Student: How does an antibody grip a helical surface where greasy isoleucines and a valine lie among charged and polar side chains? The target is a rubrerythrin diiron-binding domain-containing protein from an Aerophobetes bacterium.

Its sequence is: MTEKEKLLLALKSALDLEEDFIVKLVPIYQSLVRFSELSEKEKKYVENILSIMESDSVEHKRIVESLIKKIKMEEKDGYQEDAL

The starting antibody Fv is: VH: QVQLQQSDAELVKPGASVKISCKASGYDFNGLIMHWVKQKPEQGLEWIGYIFDDIDRIKYNEKFKGKATLTADKSSSTAYMQLNSLTSEDSAVYFCKMHGSPYWGQGTTLTVSS VL: DIVMTQSQKFMSTSLGNRVSVTCKASQNVGYSVAWFQQKPGQSPKTLIYSASNRASGVPDRFTGSGSGTDFTLTINNVQSEDLAEYFCQQYYSYPFTFGGGTKLEIK

The two are predicted to dock like this:
Amino acid sequence: MTEKEKLLLALKSALDLEEDFIVKLVPIYQSLVRFSELSEKEKKYVENILSIMESDSVEHKRIVESLIKKIKMEEKDGYQEDAL
Amino acid sequence: QVQLQQSDAELVKPGASVKISCKASGYDFNGLIMHWVKQKPEQGLEWIGYIFDDIDRIKYNEKFKGKATLTADKSSSTAYMQLNSLTSEDSAVYFCKMHGSPYWGQGTTLTVSS
Amino acid sequence: DIVMTQSQKFMSTSLGNRVSVTCKASQNVGYSVAWFQQKPGQSPKTLIYSASNRASGVPDRFTGSGSGTDFTLTINNVQSEDLAEYFCQQYYSYPFTFGGGTKLEIK
């Protein structure tokens, strides 16, 4: 496996983690908070944190997608020559 | 009852700075996420950023980086937005808004005039 | 930036009617959409968050629906105090962005 192929595989894994958080984990944690014994104030606090974490994960996905696109547009094997 | 009270309207010269305050009352200020929004009649609403002081998190719309600086003072339950290097394009009504709540501040009108 | 499009800039209706305000996102935003009401001469007020959840103190005649790219605010039994401009906002992806607004007029 080339260095370029190793990097692309790692970036794809990072995308999958961010996607799983957004699509799978956020709804699970929202449900856990909803049915918890937390006070309404505490539920609001956690819901606000989850909202911010979700938006941050969306940003992380955009960054990783941009990196993958840039690496794939390069003709040479060797990501250091073309890395930002 | 929850209330967001903003500082009074400002008339300032180009190149100046202004600091708009937003005092929250009737709400627990721990865990407060305060958003700031710009409104111009022709351009609608623009999100400036938010401050979540509990975790030292400040997020800016890239358009407003360098223009706006967000701070908070928990002891006075007040959030602040400073606008620097003012031009006529900064003339607008500015709102604070609490994340996850129906309440907005009453707005602060900024007029930048030579 | 995600563009939020409210295709109807103006809507006119009568008291007691049902009206639907639409909002389309340029990309999938999941459920991360809020709706705001701004009455003439006043600051905005949050009506709906997470596409369908009413904010505290909002009458149940206001309902939100949709996900992904297509969102609707429905006002049942329109009252005279509902004369306002209505904005959608996405808070899925930075920067958070607003729709251009829909002005509701009461005949």
């Amino acid at each position: 496996m080339t260095e370029k192929e190793k990097l692309l595989l790692a970036l794809k894994s990072a995308l999958d983690l961010e996607e799983d958080f957004i699509v799978k984990l956020v709804p699970i944690y929202q449900s856990l908070v909803r049915f918890s014994e937390l006070s309404e104030k505490e539920k609001k606090y956690v819901e606000n944190i989850l909202s911010i974490m979700e938006s941050d994960s969306v940003e992380h996905k955009r960054i990783v997608e941009s990196l993958i696109k840039k690496i794939k547009m390069e003709e040479k094997d060797g990501y250091q020559e073309d890395a930002l | 009852q929850v209330q967001l009270q903003q500082s009074d309207a400002e008339l300032v010269k180009p190149g100046a700075s202004v600091k708009i305050s937003c005092k929250a009352s009737g709400y627990d200020f721990n865990g407060l996420i305060m958003h700031w929004v710009k409104q111009k009649p022709e351009q609608g609403l623009e999100w400036i950023g938010y401050i979540f002081d509990d975790i030292d998190r400040i997020k800016y719309n890239e358009k407003f980086k360098g223009k706006a600086t967000l701070t908070a003072d928990k002891s006075s339950s007040t959030a602040y937005m400073q606008l620097n290097s003012l031009t006529s394009e900064d003339s607008a009504v500015y709102f604070c808004k609490m994340h996850g709540s129906p309440y907005w501040g009453q707005g602060t009108t900024l007029t930048v005039s030579s | 930036d995600i563009v939020m499009t409210q295709s109807q800039k103006f809507m006119s209706t009568s008291l007691g009617n049902r009206v639907s305000v639409t909002c389309k996102a340029s990309q999938n935003v999941g459920y991360s959409v809020a709706w705001f009401q701004q009455k003439p001469g006043q600051s905005p007020k949050t009506l709906i968050y997470s596409a369908s959840n009413r904010a505290s103190g909002v009458p149940d005649r206001f309902t939100g629906s949709g996900s992904g790219t297509d969102f609707t605010l429905t006002i049942n039994n329109v009252q005279s105090e509902d004369l306002a401009e209505y904005f959608c906002q996405q808070y899925y992806s930075y920067p958070f962005t607003f729709g251009g607004g829909t002005k509701l007029e009461i005949k």

Tutor: It has to cover the nonpolar patches while giving nearby polar groups partners. All structures and binding effects here are computed estimates, with no experimental test behind them. H: and L: mark the antibody's heavy and light chains, unprefixed residues belong to the target, and numbering is sequential along each chain.

Student: What does H:Y50V do? That CDR-H2 tyrosine rests against I52.

Tutor: It is predicted to be severely damaging, and the complex can no longer be modelled reliably. Valine is probably too short to cover I52.

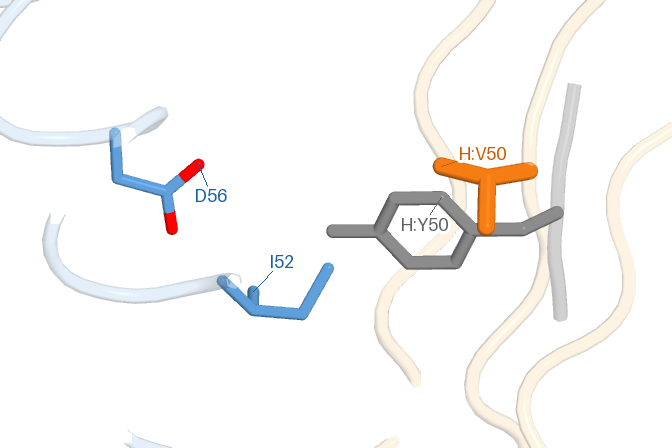
H:Y50V beside I52 and D56, with the old side chain gray, the new one orange and target residues blue. The close-ups each come from a single predicted structure, whose polar contacts are dashed; only those that persist from model to model count as bonds in the text.

Student: And L:S93Q, in CDR-L3, where serine only grazes V58 and R62?

Tutor: It is predicted to be tolerated. Glutamine meets both residues more fully, but without evident gain, so the parent sequence, our best so far, stays.

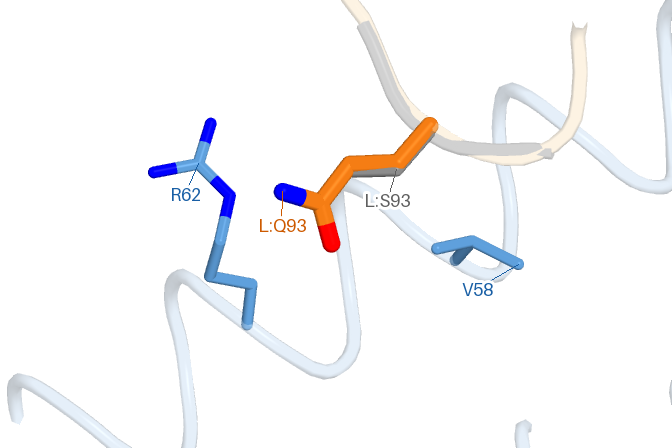
L:S93Q with V58 and R62.

Student: What about L:Y91I/L:Y94W? L:Y91 makes a backbone hydrogen bond with S55. L:Y94 lies against S55 and E59, hydrogen-bonds to D56 and has a backbone hydrogen bond with R62.

Tutor: This variant ranks far lower, with no trustworthy placement on the target. Tryptophan lacks the hydroxyl that may serve D56, though either mutation could be responsible.

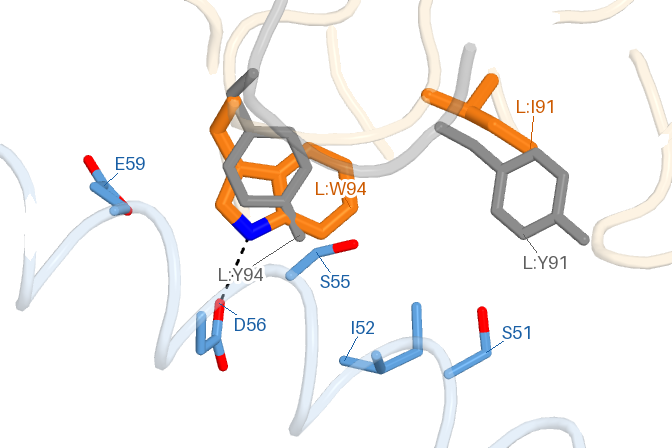
L:Y91I/L:Y94W near S51, I52, S55, D56 and E59.

Student: Take L:Y92R/L:Y94T, changing that same tyrosine and the one touching V58.

Tutor: It is greatly inferior by the score, and its binding geometry is uncertain. Removing both rings plausibly strips away nonpolar cover, and threonine's hydroxyl has much less reach than tyrosine's.

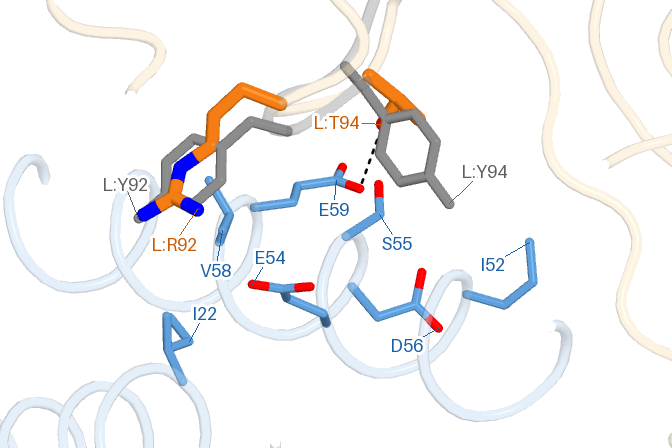
L:Y92R/L:Y94T near I22, I52, E54, S55, D56, V58 and E59.

Student: How does H:G31Y/H:R57K fare? The CDR-H1 glycine just brushes Y45 and N48, and the CDR-H2 arginine forms a salt bridge with D56.

Tutor: It is predicted to be advantageous and becomes the parent sequence. H:Y31 lies against Y45 and hydrogen-bonds to N48, while H:K57 keeps the salt bridge and adds contact with I52. H:D28 also gains a backbone hydrogen bond with K41. Broader coverage with the charge pair intact may explain the gain, but neither mutation can take the credit alone.

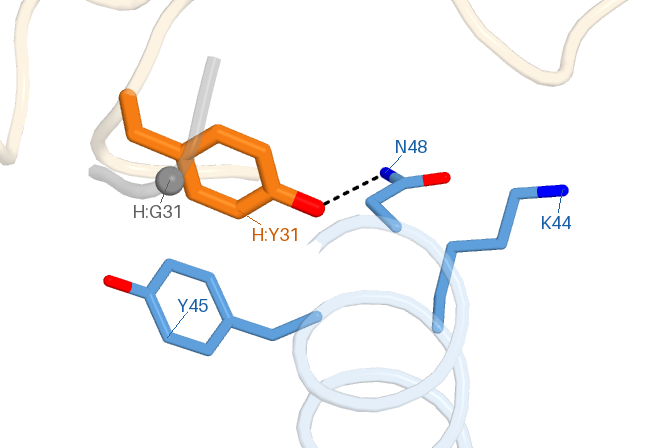
H:G31Y with K44, Y45 and N48.

Student: Consider H:I33K/H:Y50W. The CDR-H1 isoleucine touches N48, and the tyrosine touches I52.

Tutor: The variant ranks much lower and yields no dependable model of the complex. A partly buried lysine charge, a bulkier ring, or both may disturb this patch.

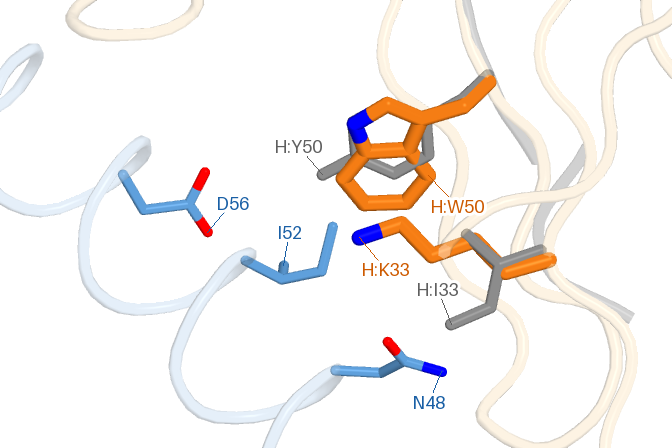
H:I33K/H:Y50W laid onto the earlier design's pose, with N48, I52 and D56.

Student: What of H:D54M/L:Y92S? The CDR-H2 aspartate hydrogen-bonds to Y45, and L:Y92 contacts V58.

Tutor: It is inferior by the score. Methionine finds no lasting partner, and serine only skims S55 and V58. H:D28 and H:F29 lose contact with K41, although H:Y27 gains contact with Y45, and H:H99 with N48 and S51. These additions apparently fail to offset the lost interactions.

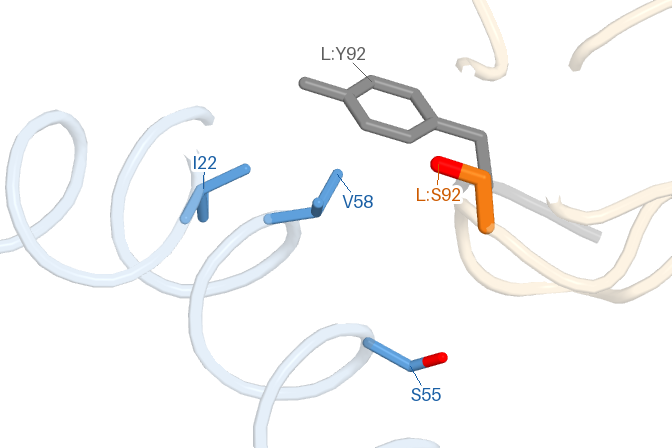
L:Y92S with I22, S55 and V58.

Student: And H:K57I/L:Y92L, replacing the lysine that meets I52 and D56 and the tyrosine on V58?

Tutor: That is predicted to be very damaging, leaving the antibody's placement unresolved. Isoleucine cannot form the salt bridge, and leucine lacks the broad aromatic face. Either loss could matter.

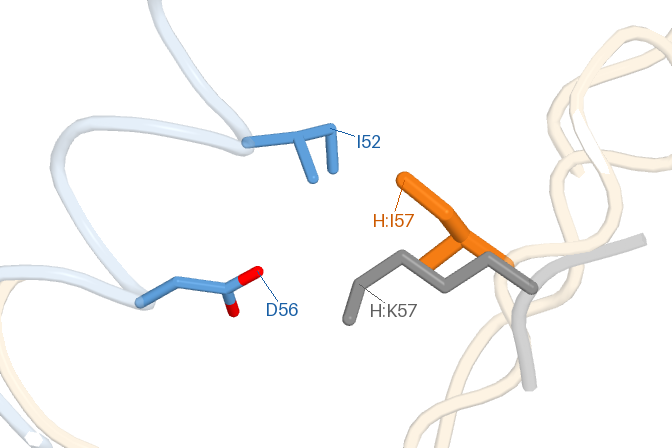
H:K57I laid onto the earlier design's pose, with I52 and D56.

Student: What happens with H:G100L? This CDR-H3 glycine has a backbone hydrogen bond with K44.

Tutor: It ranks higher and joins the parent sequence. The bond persists and H:H99 settles against S51, while H:D28 loses its backbone bond with K41 and H:F29 leaves K41 and K44. Leucine adds no clear contact itself, so the reason is uncertain; it may restrain the loop in a useful shape.

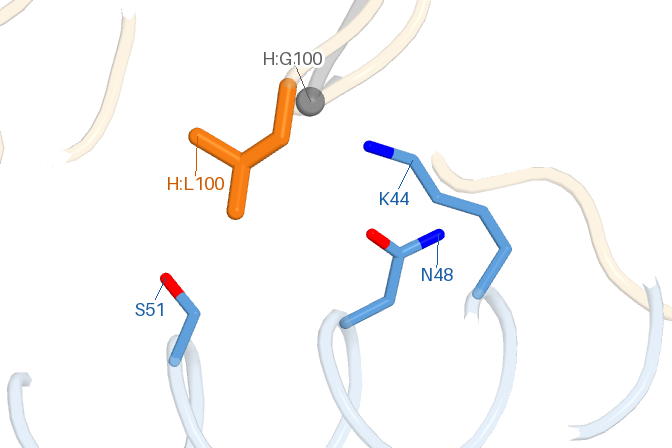
H:G100L with K44, N48 and S51.

Student: How about H:L32A/H:D53A, in CDR-H1 and CDR-H2, where neither residue consistently touches the target?

Tutor: The ranking is essentially unchanged, so the parent sequence stays. The alanines make no regular contact either, which suggests little is at stake.

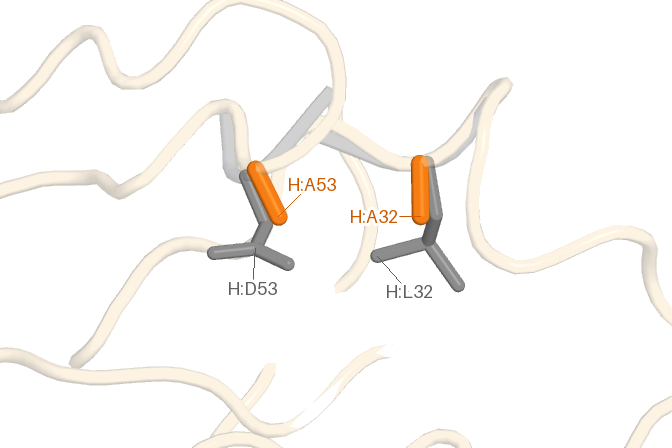
H:L32A/H:D53A, with no target residue close enough to draw.

Student: Now take H:Y50V/L:N53E. The tyrosine still covers I52, while the CDR-L2 asparagine has no persistent target partner.

Tutor: It ranks lower. Neither new residue holds on to the target, though H:Y31 picks up a hydrogen bond to N48. Uncovering I52 is the likely cost, since H:Y50V alone also hurt earlier.

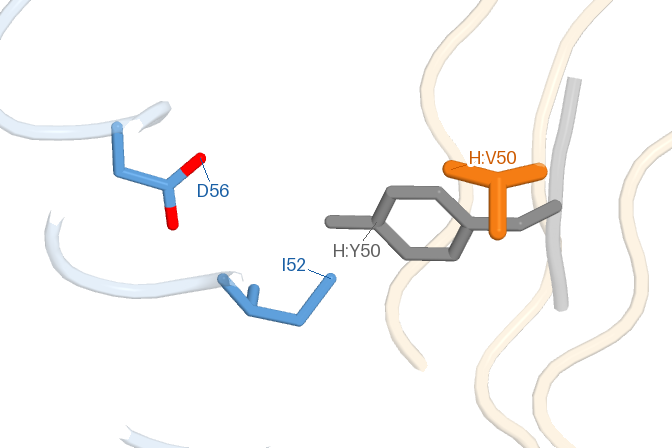
H:Y50V with I52 and D56.

Student: What does H:I33V/L:G30L do? The isoleucine now touches both N48 and I52, and the CDR-L1 glycine has no stable contact.

Tutor: The pair is predicted to be tolerated but is not carried forward. Valine keeps N48 and loses I52, while leucine just grazes I22. H:Y50 and H:K57 may cover I52 well enough.

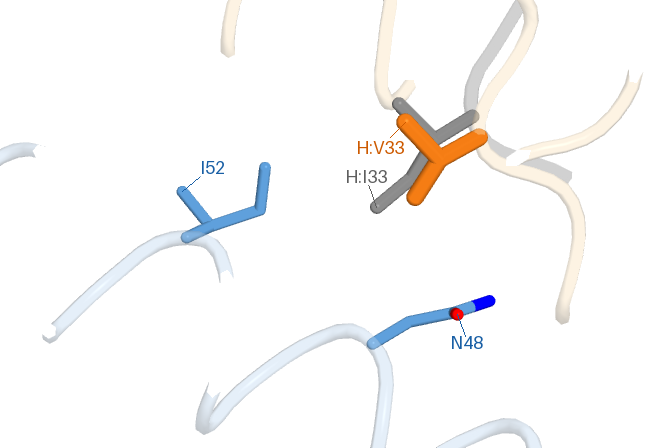
H:I33V with N48 and I52.

Student: And H:Y50W alone, changing the ring against I52?

Tutor: It is inferior by the score. Tryptophan still meets I52, but H:K57 loses contact there, and L:Y94 no longer rests against D56. H:F29 regains K41 and K44, and H:Y31 hydrogen-bonds to N48, without rescuing it. The larger ring may crowd its neighbors.

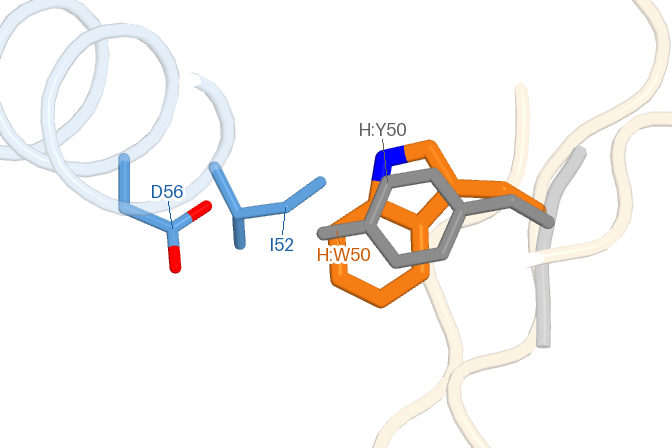
H:Y50W with I52 and D56.

Student: What about H:N30D in CDR-H1, where asparagine lightly brushes Y45?

Tutor: It ranks about level with the parent sequence, which stays. Aspartate touches Y45 just as faintly, so its charge presumably finds little to interact with.

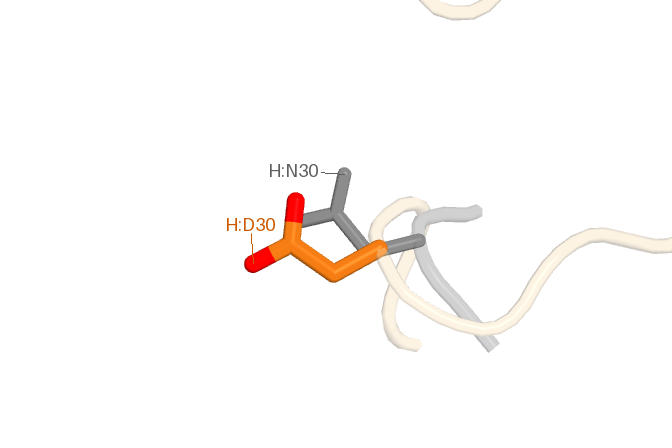
H:N30D, with no target residue close enough to draw.

Student: And H:Y31A/L:Y92F? In the parent sequence, H:Y31 contacts K41 and Y45, and L:Y92 spans I22, E54 and V58.

Tutor: This is predicted to be tolerated, with no gain to keep. Alanine retains Y45 but loses K41, and phenylalanine preserves all the tyrosine's contacts. That suggests the hydroxyl at L:92 is dispensable, as is the ring at H:31, at least in this combination.

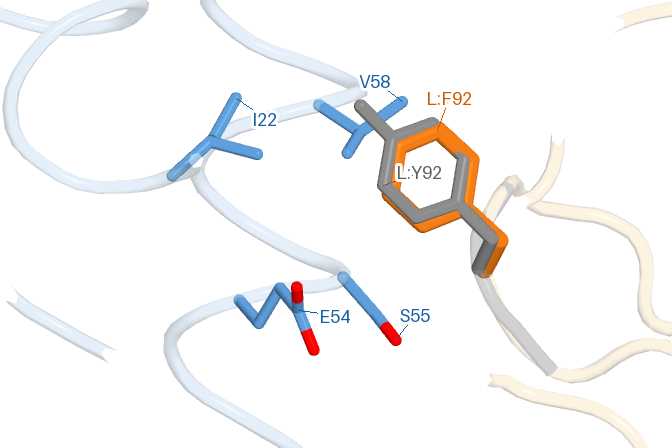
L:Y92F with I22, E54, S55 and V58.

Student: Which design is best overall?

Tutor: The one carrying H:G31Y/H:R57K/H:G100L. It ranks far higher than the start, although its predicted interface has only moderate confidence.

Its sequence is: VH: QVQLQQSDAELVKPGASVKISCKASGYDFNYLIMHWVKQKPEQGLEWIGYIFDDIDKIKYNEKFKGKATLTADKSSSTAYMQLNSLTSEDSAVYFCKMHLSPYWGQGTTLTVSS VL: DIVMTQSQKFMSTSLGNRVSVTCKASQNVGYSVAWFQQKPGQSPKTLIYSASNRASGVPDRFTGSGSGTDFTLTINNVQSEDLAEYFCQQYYSYPFTFGGGTKLEIK

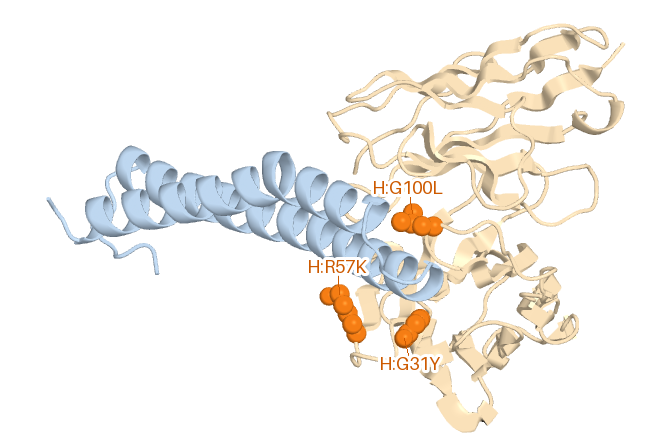
The whole final complex, with the target pale blue, the antibody pale orange and side chains that differ from the start as orange spheres.

Student: So what does this target want from a binder?

Tutor: The predictions favor aromatic cover flanked by matched polar partners. They favor tyrosine at H:50 over I52, a positive side chain at H:57 for D56, a tyrosine or phenylalanine at L:92 over V58, and L:Y94 beside S55, D56 and E59. The evidence for the last three positions comes from paired mutations. Leucine is preferred to glycine at H:100, while isoleucine or valine suits H:33, and H:31 can apparently be alanine or tyrosine.

The modelled interface also uses H:F52 against Y45 and I49, H:D54 with Y45, H:K59 with E59, H:H99 with S51, and L:Y91 and L:F96 at S55, though none is varied alone. The predictions argue against valine or tryptophan at H:50, and against combinations that remove the CDR-L3 rings or the charge facing D56.